# Substitutions in a nanobody designed against a WYL domain-containing protein

The target was a WYL domain-containing protein from Halalkalibacter.

Target sequence: MEQLLKNSIKEKRMLEMIYQAADGSLSQRIVRIKTFNELHVVAYCYERKGFRMFRLDRILSVQYVRGNREKQVY

Starting nanobody, numbered sequentially along the chain: QVQLQESGGGLVQAGGSLRLSCTASGRTSSIEAMGWFRQAPGKEREFVATVFLFIGSTDYADSVKGRFTISRDNAKNTVYLQMNSLKPEDTAVYYCAASREGGDRREPSWDYWGQGTQVTVSS

Backbone model:
């Protein structure tokens, strides 16, 4: 996961993230990573049009956005 | 369980500066972000700025970027909003907010709110 986050910042690529909130609820988000450390990630959330901090240990998956999903976010 | 107390509001002439403070007390260890919103008369409350406490990164509304700076004093559970080059349109009640869930620009992502402090910018 860490190497994907580093590469996404360098390449300025959007990620699809599955995140589990503290209440156990799951969400899927289209994000662009701003910065991260060992425990936390700050990313721009396209649906919310703003930055949010995420706990790394609650990110269930990340992957590059593919195909026409990038166009739908814009 | 978390109480937020704003201070530093007041009357200032356009072009002037003010520094707002917000001190958190109570069960503060669960707070992941602190930030500021504002509400002008007759308008909806709007996002101003966020600091993400564990990583130190910030976010700003476009209307204040370059003029306002949010910061944190790690020792005092206090965040500050330095407001420079103030304009009459910055006149509002400023609310401190805190979030247990990383905080975004939307009001529902914020769990705790202060009572607000009035900022009035005269021309």
């Amino acid at each position: 996961m860490e190497q994907l986050l580093k590469n996404s910042i360098k390449e300025k690529r959007m990620l699809e993230m599955i995140y589990q909130a503290a209440d156990g609820s799951l969400s899927q988000r289209i994000v662009r990573i701003k910065t991260f450390n060992e425990l936390h990630v700050v990313a721009y959330c396209y649906e919310r049009k703003g930055f949010r901090m995420f706990r790394l240990d609650r990110i269930l998956s990340v992957q590059y956005v593919r195909g026409n999903r990038e166009k739908q976010v814009y | 369980q978390v109480q937020l107390q704003e201070s530093g509001g007041g009357l200032v002439q356009a072009g002037g500066s003010l520094r707002l403070s917000c001190t958190a007390s109570g069960r503060t260890s669960s707070i992941e972000a602190m930030g500021w919103f504002r509400q002008a008369p007759g308008k909806e409350r709007e996002f101003v700025a966020t600091v993400f406490l564990f990583i130190g990164s910030t976010d700003y509304a476009d209307s204040v970027k370059g003029r306002f700076t949010i910061s944190r004093d790690n020792a005092k559970n206090t965040v500050y909003l330095q407001m420079n080059s103030l304009k009459p349109e910055d006149t509002a009640v400023y609310y401190c907010a805190a979030s247990r869930e990383g905080g975004d620009r939307r009001e529902p992502s914020w769990d705790y709110w202060g009572q607000g402090t009035q900022v009035t910018v005269s021309s």

All structures and binding changes described here were computational predictions, not experimental observations.

## The CDR loops and the target strand around Met53

Adopting p.Ser109Ala was predicted to loosen the hold on the target, and the starting design remained the incumbent. Ser109, in the binder's CDR3, had made no stable target contact, yet the mutant could not be placed reliably. The contacts did not explain this result.

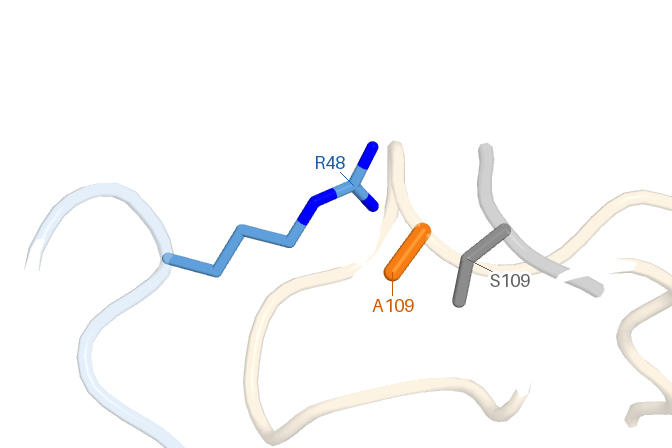
Close-up of p.Ser109Ala and target Arg48, with the old side chain gray, the new one orange and the target blue. Dashes in these pictures mark polar contacts in a single prediction; the discussion ignores those that don't recur across predictions.

The computed verdict on p.Glu32Phe was reduced binding. In CDR1, Glu32 had rested against target Met53 and Arg55, whereas the mutant's binding geometry was uncertain. A bulky, uncharged ring may have suited the arginine's surroundings less well than a flexible acid.

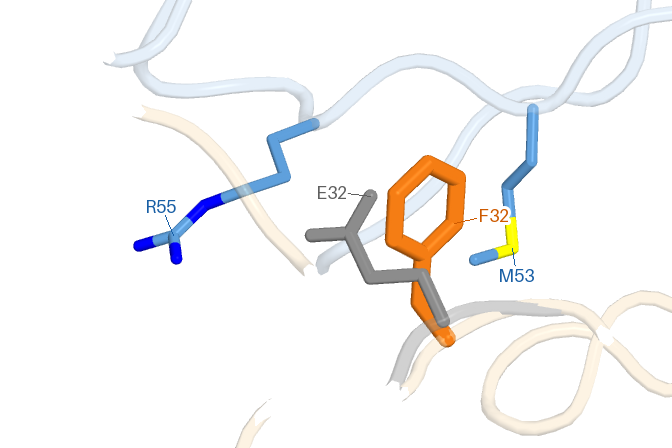
Close-up of p.Glu32Phe, overlaid on the earlier pose, with target Met53 and Arg55.

Against the target, the p.Gly102Pro mutant was predicted to perform worse than the incumbent. Gly102 in CDR3 had formed a main-chain hydrogen bond with the backbone of target Met53, and no dependable complex emerged with proline. Proline lacks an amide hydrogen and restricts the backbone, either of which could have disrupted this pairing.

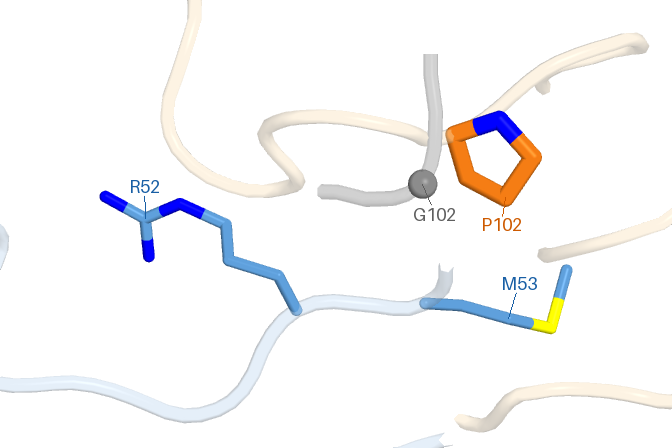
Close-up of p.Gly102Pro with target Arg52 and Met53.

Following p.Asp59Lys, the binder was expected to bind less tightly. Asp59 in CDR2 had lain against target Phe51 and hydrogen-bonded to its backbone, while the mutant had no well-defined placement. Lysine probably could not reproduce the bond made by a short carboxylate.

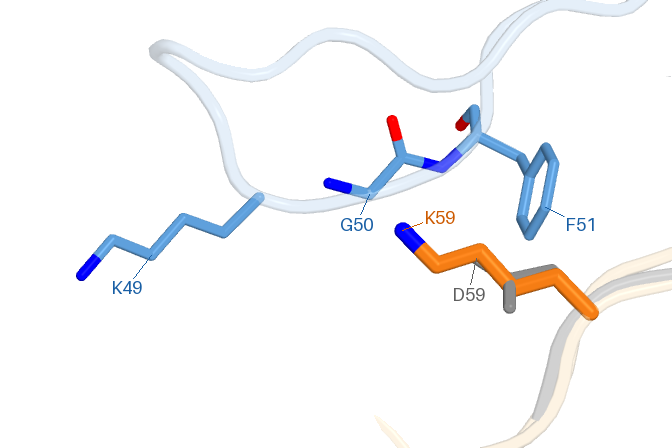
Close-up of p.Asp59Lys, overlaid on the earlier pose, with target Lys49, Gly50 and Phe51.

The p.Asp59Tyr + p.Gly102Ala mutant was classed as an impaired binder in the prediction, and its orientation was unresolved. A large ring replaced the aspartate bonded to target Phe51, and a methyl group was added where CDR3 met the backbone of target Met53. Either substitution could have crowded a close backbone contact.

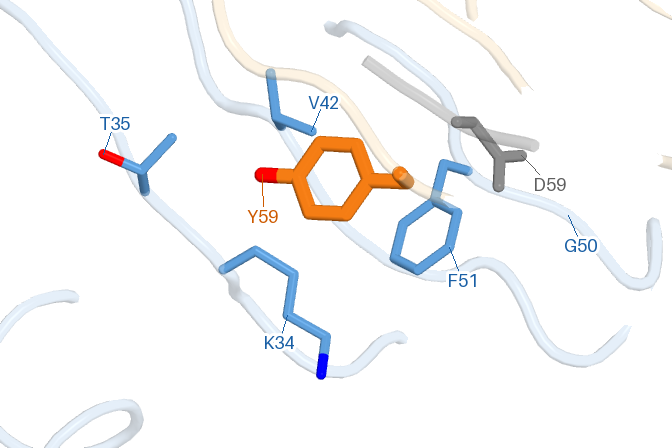
Close-up of p.Asp59Tyr with target Lys34, Val42 and Phe51.

## CDR3 and the target's arginines

Modelled binding after p.Arg106Leu was improved, and this mutant became the incumbent. The binder's Arg106 had pressed against Arg48 in a target loop, bringing like charges together. Leucine kept the packing without the charge, so relief of repulsion was the likely explanation.

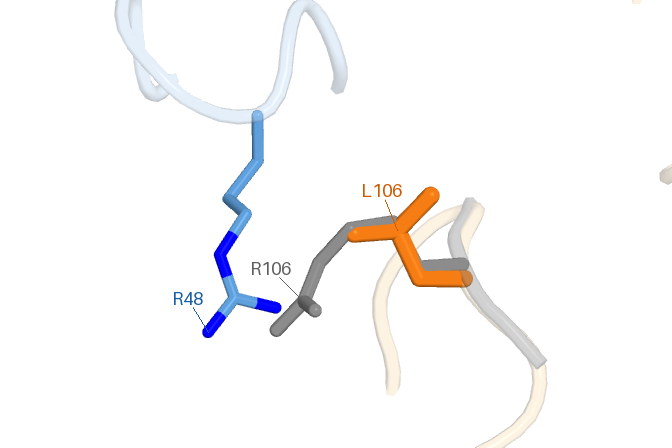
Close-up of p.Arg106Leu with target Arg48.

Adding p.Asp104Gly was predicted to leave the target held far more weakly. In the incumbent, Asp104 of CDR3 had formed a salt bridge with target Arg48, whereas the mutant could not be positioned with confidence. Loss of the carboxylate was a plausible cause, perhaps compounded by greater loop flexibility.

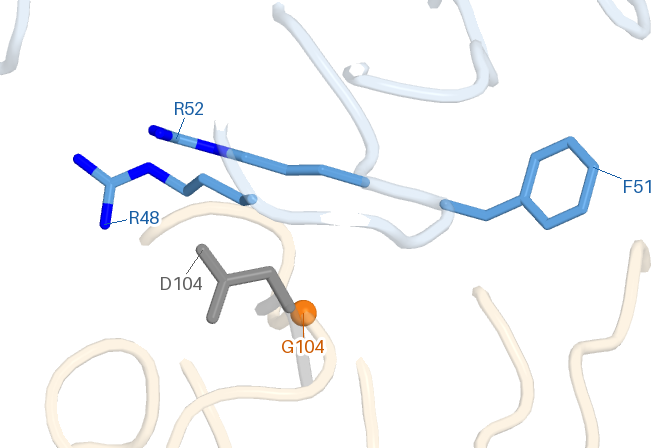
Close-up of p.Asp104Gly with target Arg48, Phe51 and Arg52.

For p.Glu101Met, the predicted verdict was greatly reduced binding. The binder's Glu101 had formed salt bridges with target Arg52 and Arg58, and its own backbone had hydrogen-bonded to Arg52. It had also nestled against target Ala22 and bonded to that residue's backbone. Methionine gave no reliable complex, suggesting that similar length could not replace the charge.

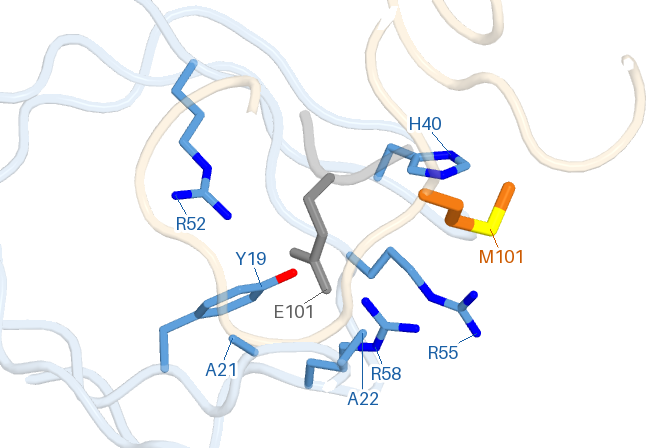
Close-up of p.Glu101Met, overlaid on the earlier pose, with target Ala22, Arg52 and Arg58.

## CDR2 and the target's sheet surface

The p.Phe52Tyr + p.Gly102Met mutant performed far worse than the incumbent in the model, and its binding mode was uncertain. The binder's Phe52 had sat against target Val42, Phe51, Arg52 and Met53, where an added hydroxyl may have been hard to accommodate. Methionine also added bulk at the CDR3 glycine paired with target Met53. The two effects could not be separated.

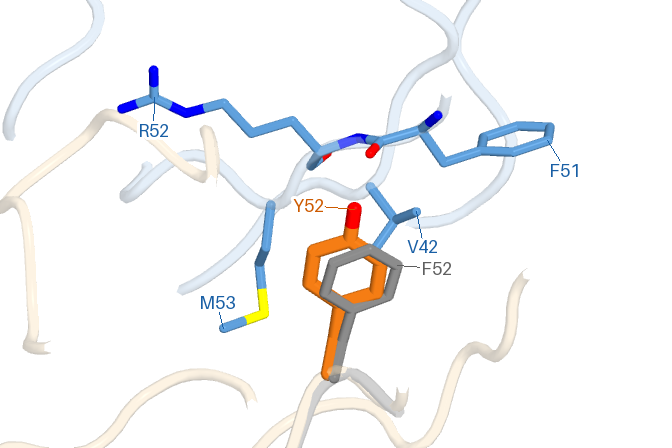
Close-up of p.Phe52Tyr, overlaid on the earlier pose, with target Val42, Phe51, Arg52 and Met53.

Following p.Phe54Ile, the binder was expected to bind much less tightly. Its Phe54 ring had covered target His40 and Met53 in the incumbent, and the mutant lacked a convincing placement. Because isoleucine is also hydrophobic, the result suggested that the ring's reach or flat shape mattered.

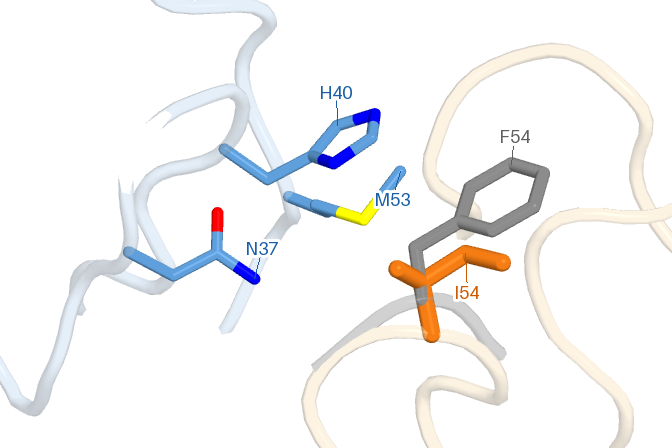
Close-up of p.Phe54Ile with target Asn37, His40 and Met53.

The p.Gly56Asp mutant was classed as a greatly improved binder in the prediction and became the incumbent. Neither glycine nor aspartate at this CDR2 position made a persistent target contact, so the contacts offered no explanation. Aspartate might have steadied the loop or added long-range attraction to a target rich in basic residues.

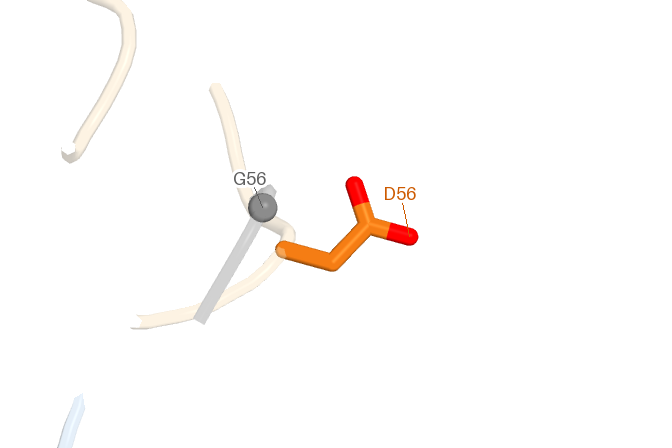
Close-up of p.Gly56Asp, with no target residue near enough to be drawn.

## Polar and nonpolar contacts of CDR3 and CDR2

Computed binding after p.Pro108Asp + p.Ser109Ala was improved, and both substitutions were carried into the incumbent. Pro108 in CDR3 had made no lasting contact, whereas Asp108 formed a salt bridge with target Arg48. Residue 109 only grazed that arginine before and after. The binder's Asp104 gained packing against Arg48, while its Arg105 lost a hydrogen bond to the backbone of target Lys49. The new salt bridge was an appealing explanation, but Asp108 was never tried alone, and Ala109 had been tried alone only in the starting design.

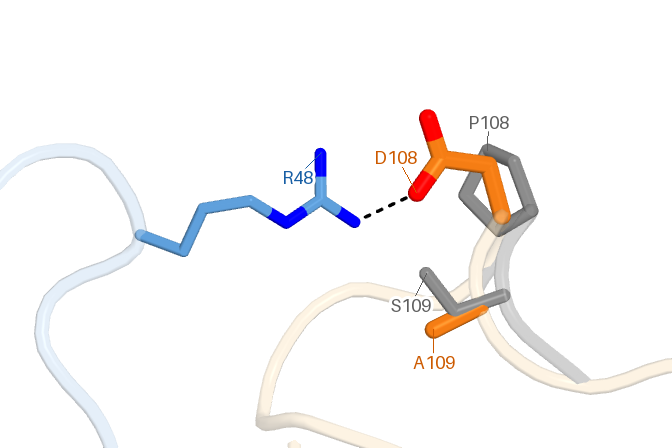
Close-up of p.Pro108Asp + p.Ser109Ala with target Arg48.

Adopting p.Glu101Trp was predicted to weaken the hold on the target greatly. Tryptophan still touched target Ala22, but the glutamate's hydrogen bonds and its salt bridges to target Arg52 and Arg58 disappeared. The neighboring Gly102 also lost its backbone bond to target Met53. As with methionine, nonpolar bulk appeared to be a poor replacement for the acid.

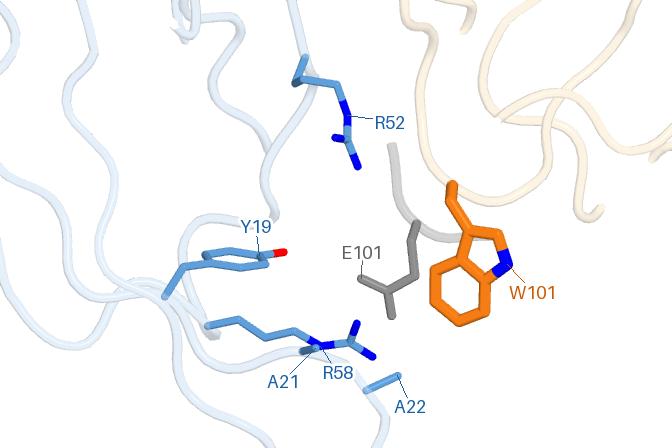
Close-up of p.Glu101Trp with target Ala22, Arg52 and Arg58.

The modelled verdict on p.Asp104Trp was sharply reduced binding. Tryptophan lay against target Cys45, Arg48 and Arg52, and the binder's Ile55 gained contact with target His40. However, the salt bridge from position 104 to Arg48 was gone. The binder's Asp59 also lost its hydrogen bond to target Phe51, and Glu101 lost its contacts with target Ala22. Glycine and tryptophan had both fared poorly here, pointing to a need for the carboxylate.

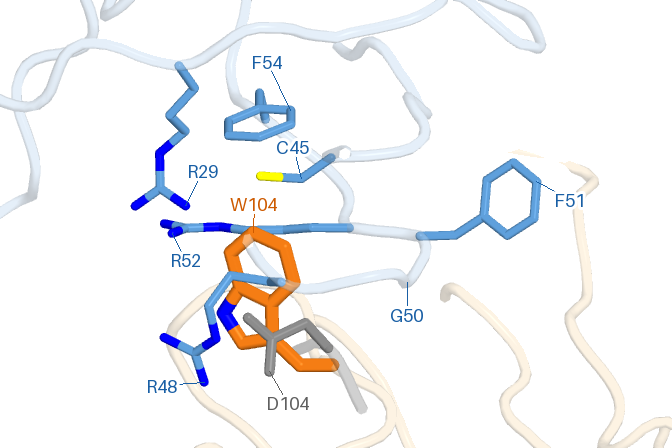
Close-up of p.Asp104Trp with target Cys45, Arg48 and Arg52.

Against the target, the p.Glu101Val + p.Asp108Trp mutant was predicted to perform far worse than the incumbent, and no trustworthy arrangement was found. It removed both the acid paired with target Arg52 and Arg58 and an acid paired with target Arg48. Given the earlier results at position 101, valine might have sufficed to cause the decline, leaving the effect of Trp108 unknown.

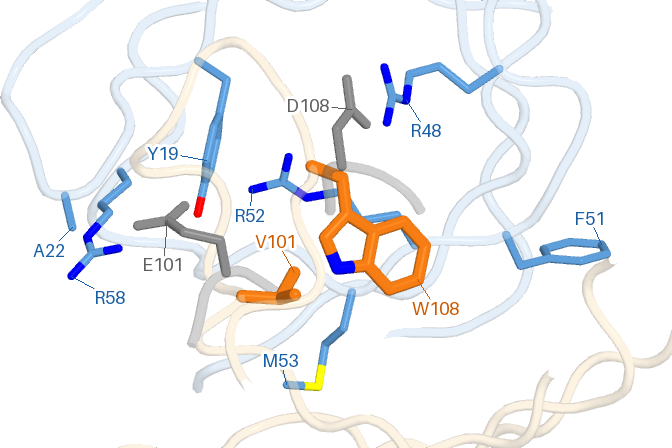
Close-up of p.Glu101Val + p.Asp108Trp, overlaid on the earlier pose, with target Arg48, Arg52 and Arg58.

Following p.Ile55Ser, the binder was expected to bind far less tightly. Ile55 in CDR2 had fitted against target Thr35, Phe36, Asn37, Val42 and Met53, whereas the mutant's position was poorly defined. Small, polar serine probably could not cover this patch.

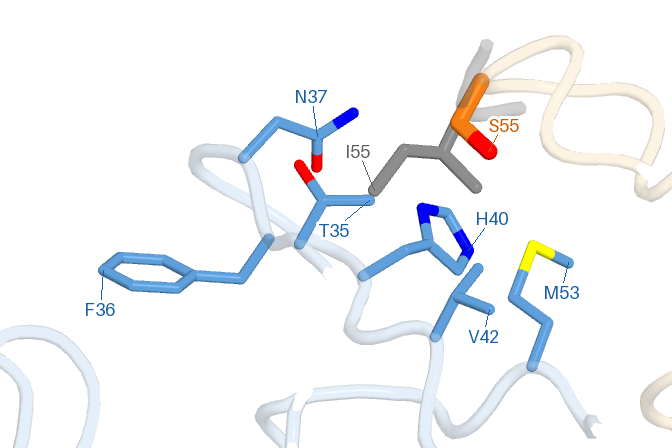
Close-up of p.Ile55Ser, overlaid on the earlier pose, with target Thr35, Phe36, Asn37, Val42 and Met53.

The p.Arg100Leu mutant was classed as a roughly equivalent binder in the prediction, and the incumbent was retained. Neither side chain at this CDR3 position engaged the target consistently, although the binder's Ile55 gained contact with target His40. The contrast with position 106 suggested that removing a positive charge helped only where it faced another.

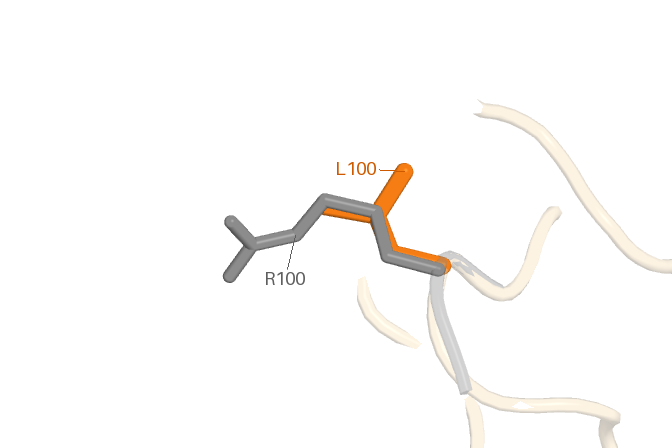
Close-up of p.Arg100Leu, with no target residue near enough to be drawn.

## The interface as a whole

The best design carried p.Gly56Asp + p.Arg106Leu + p.Pro108Asp + p.Ser109Ala. It was predicted to bind far better than the starting nanobody, with a confidently modelled interface.

Final sequence: QVQLQESGGGLVQAGGSLRLSCTASGRTSSIEAMGWFRQAPGKEREFVATVFLFIDSTDYADSVKGRFTISRDNAKNTVYLQMNSLKPEDTAVYYCAASREGGDRLEDAWDYWGQGTQVTVSS

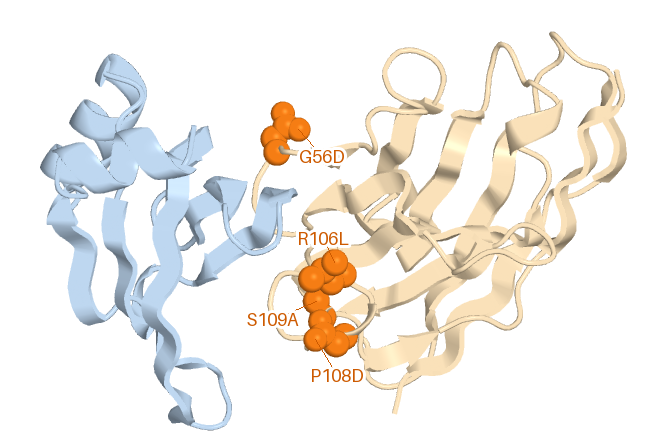
The final complex, with the target pale blue, the binder pale orange and side chains differing from the start as orange spheres.

The predictions favored acidic CDR3 side chains facing the target's arginines: Glu101 at Arg52 and Arg58, and Asp104 at Arg48. Asp108 also paired with Arg48, although its benefit was seen only together with Ala109. At binder position 106, leucine was preferred to arginine.

On the target's sheet around His40, Val42 and Met53, the predictions favored an aromatic ring at binder position 54 and a branched hydrophobic side chain at 55. Phe52 packed alongside them, but was changed only in a double mutant. Binder Asp59 and Gly102 bonded to the target backbone at Phe51 and Met53, and every mutant replacing either was predicted to bind less well. Glutamate was preferred to phenylalanine at binder position 32, and Asp56 was strongly favored despite making no stable contact. Binder Ser57 and Thr58 hydrogen-bonded to target Lys34 but were not varied.

Overall, the predictions argued against placing positive charge beside target Arg48, trading the paired acids for nonpolar bulk, shrinking the hydrophobic side chains of CDR2, or crowding the backbone contacts.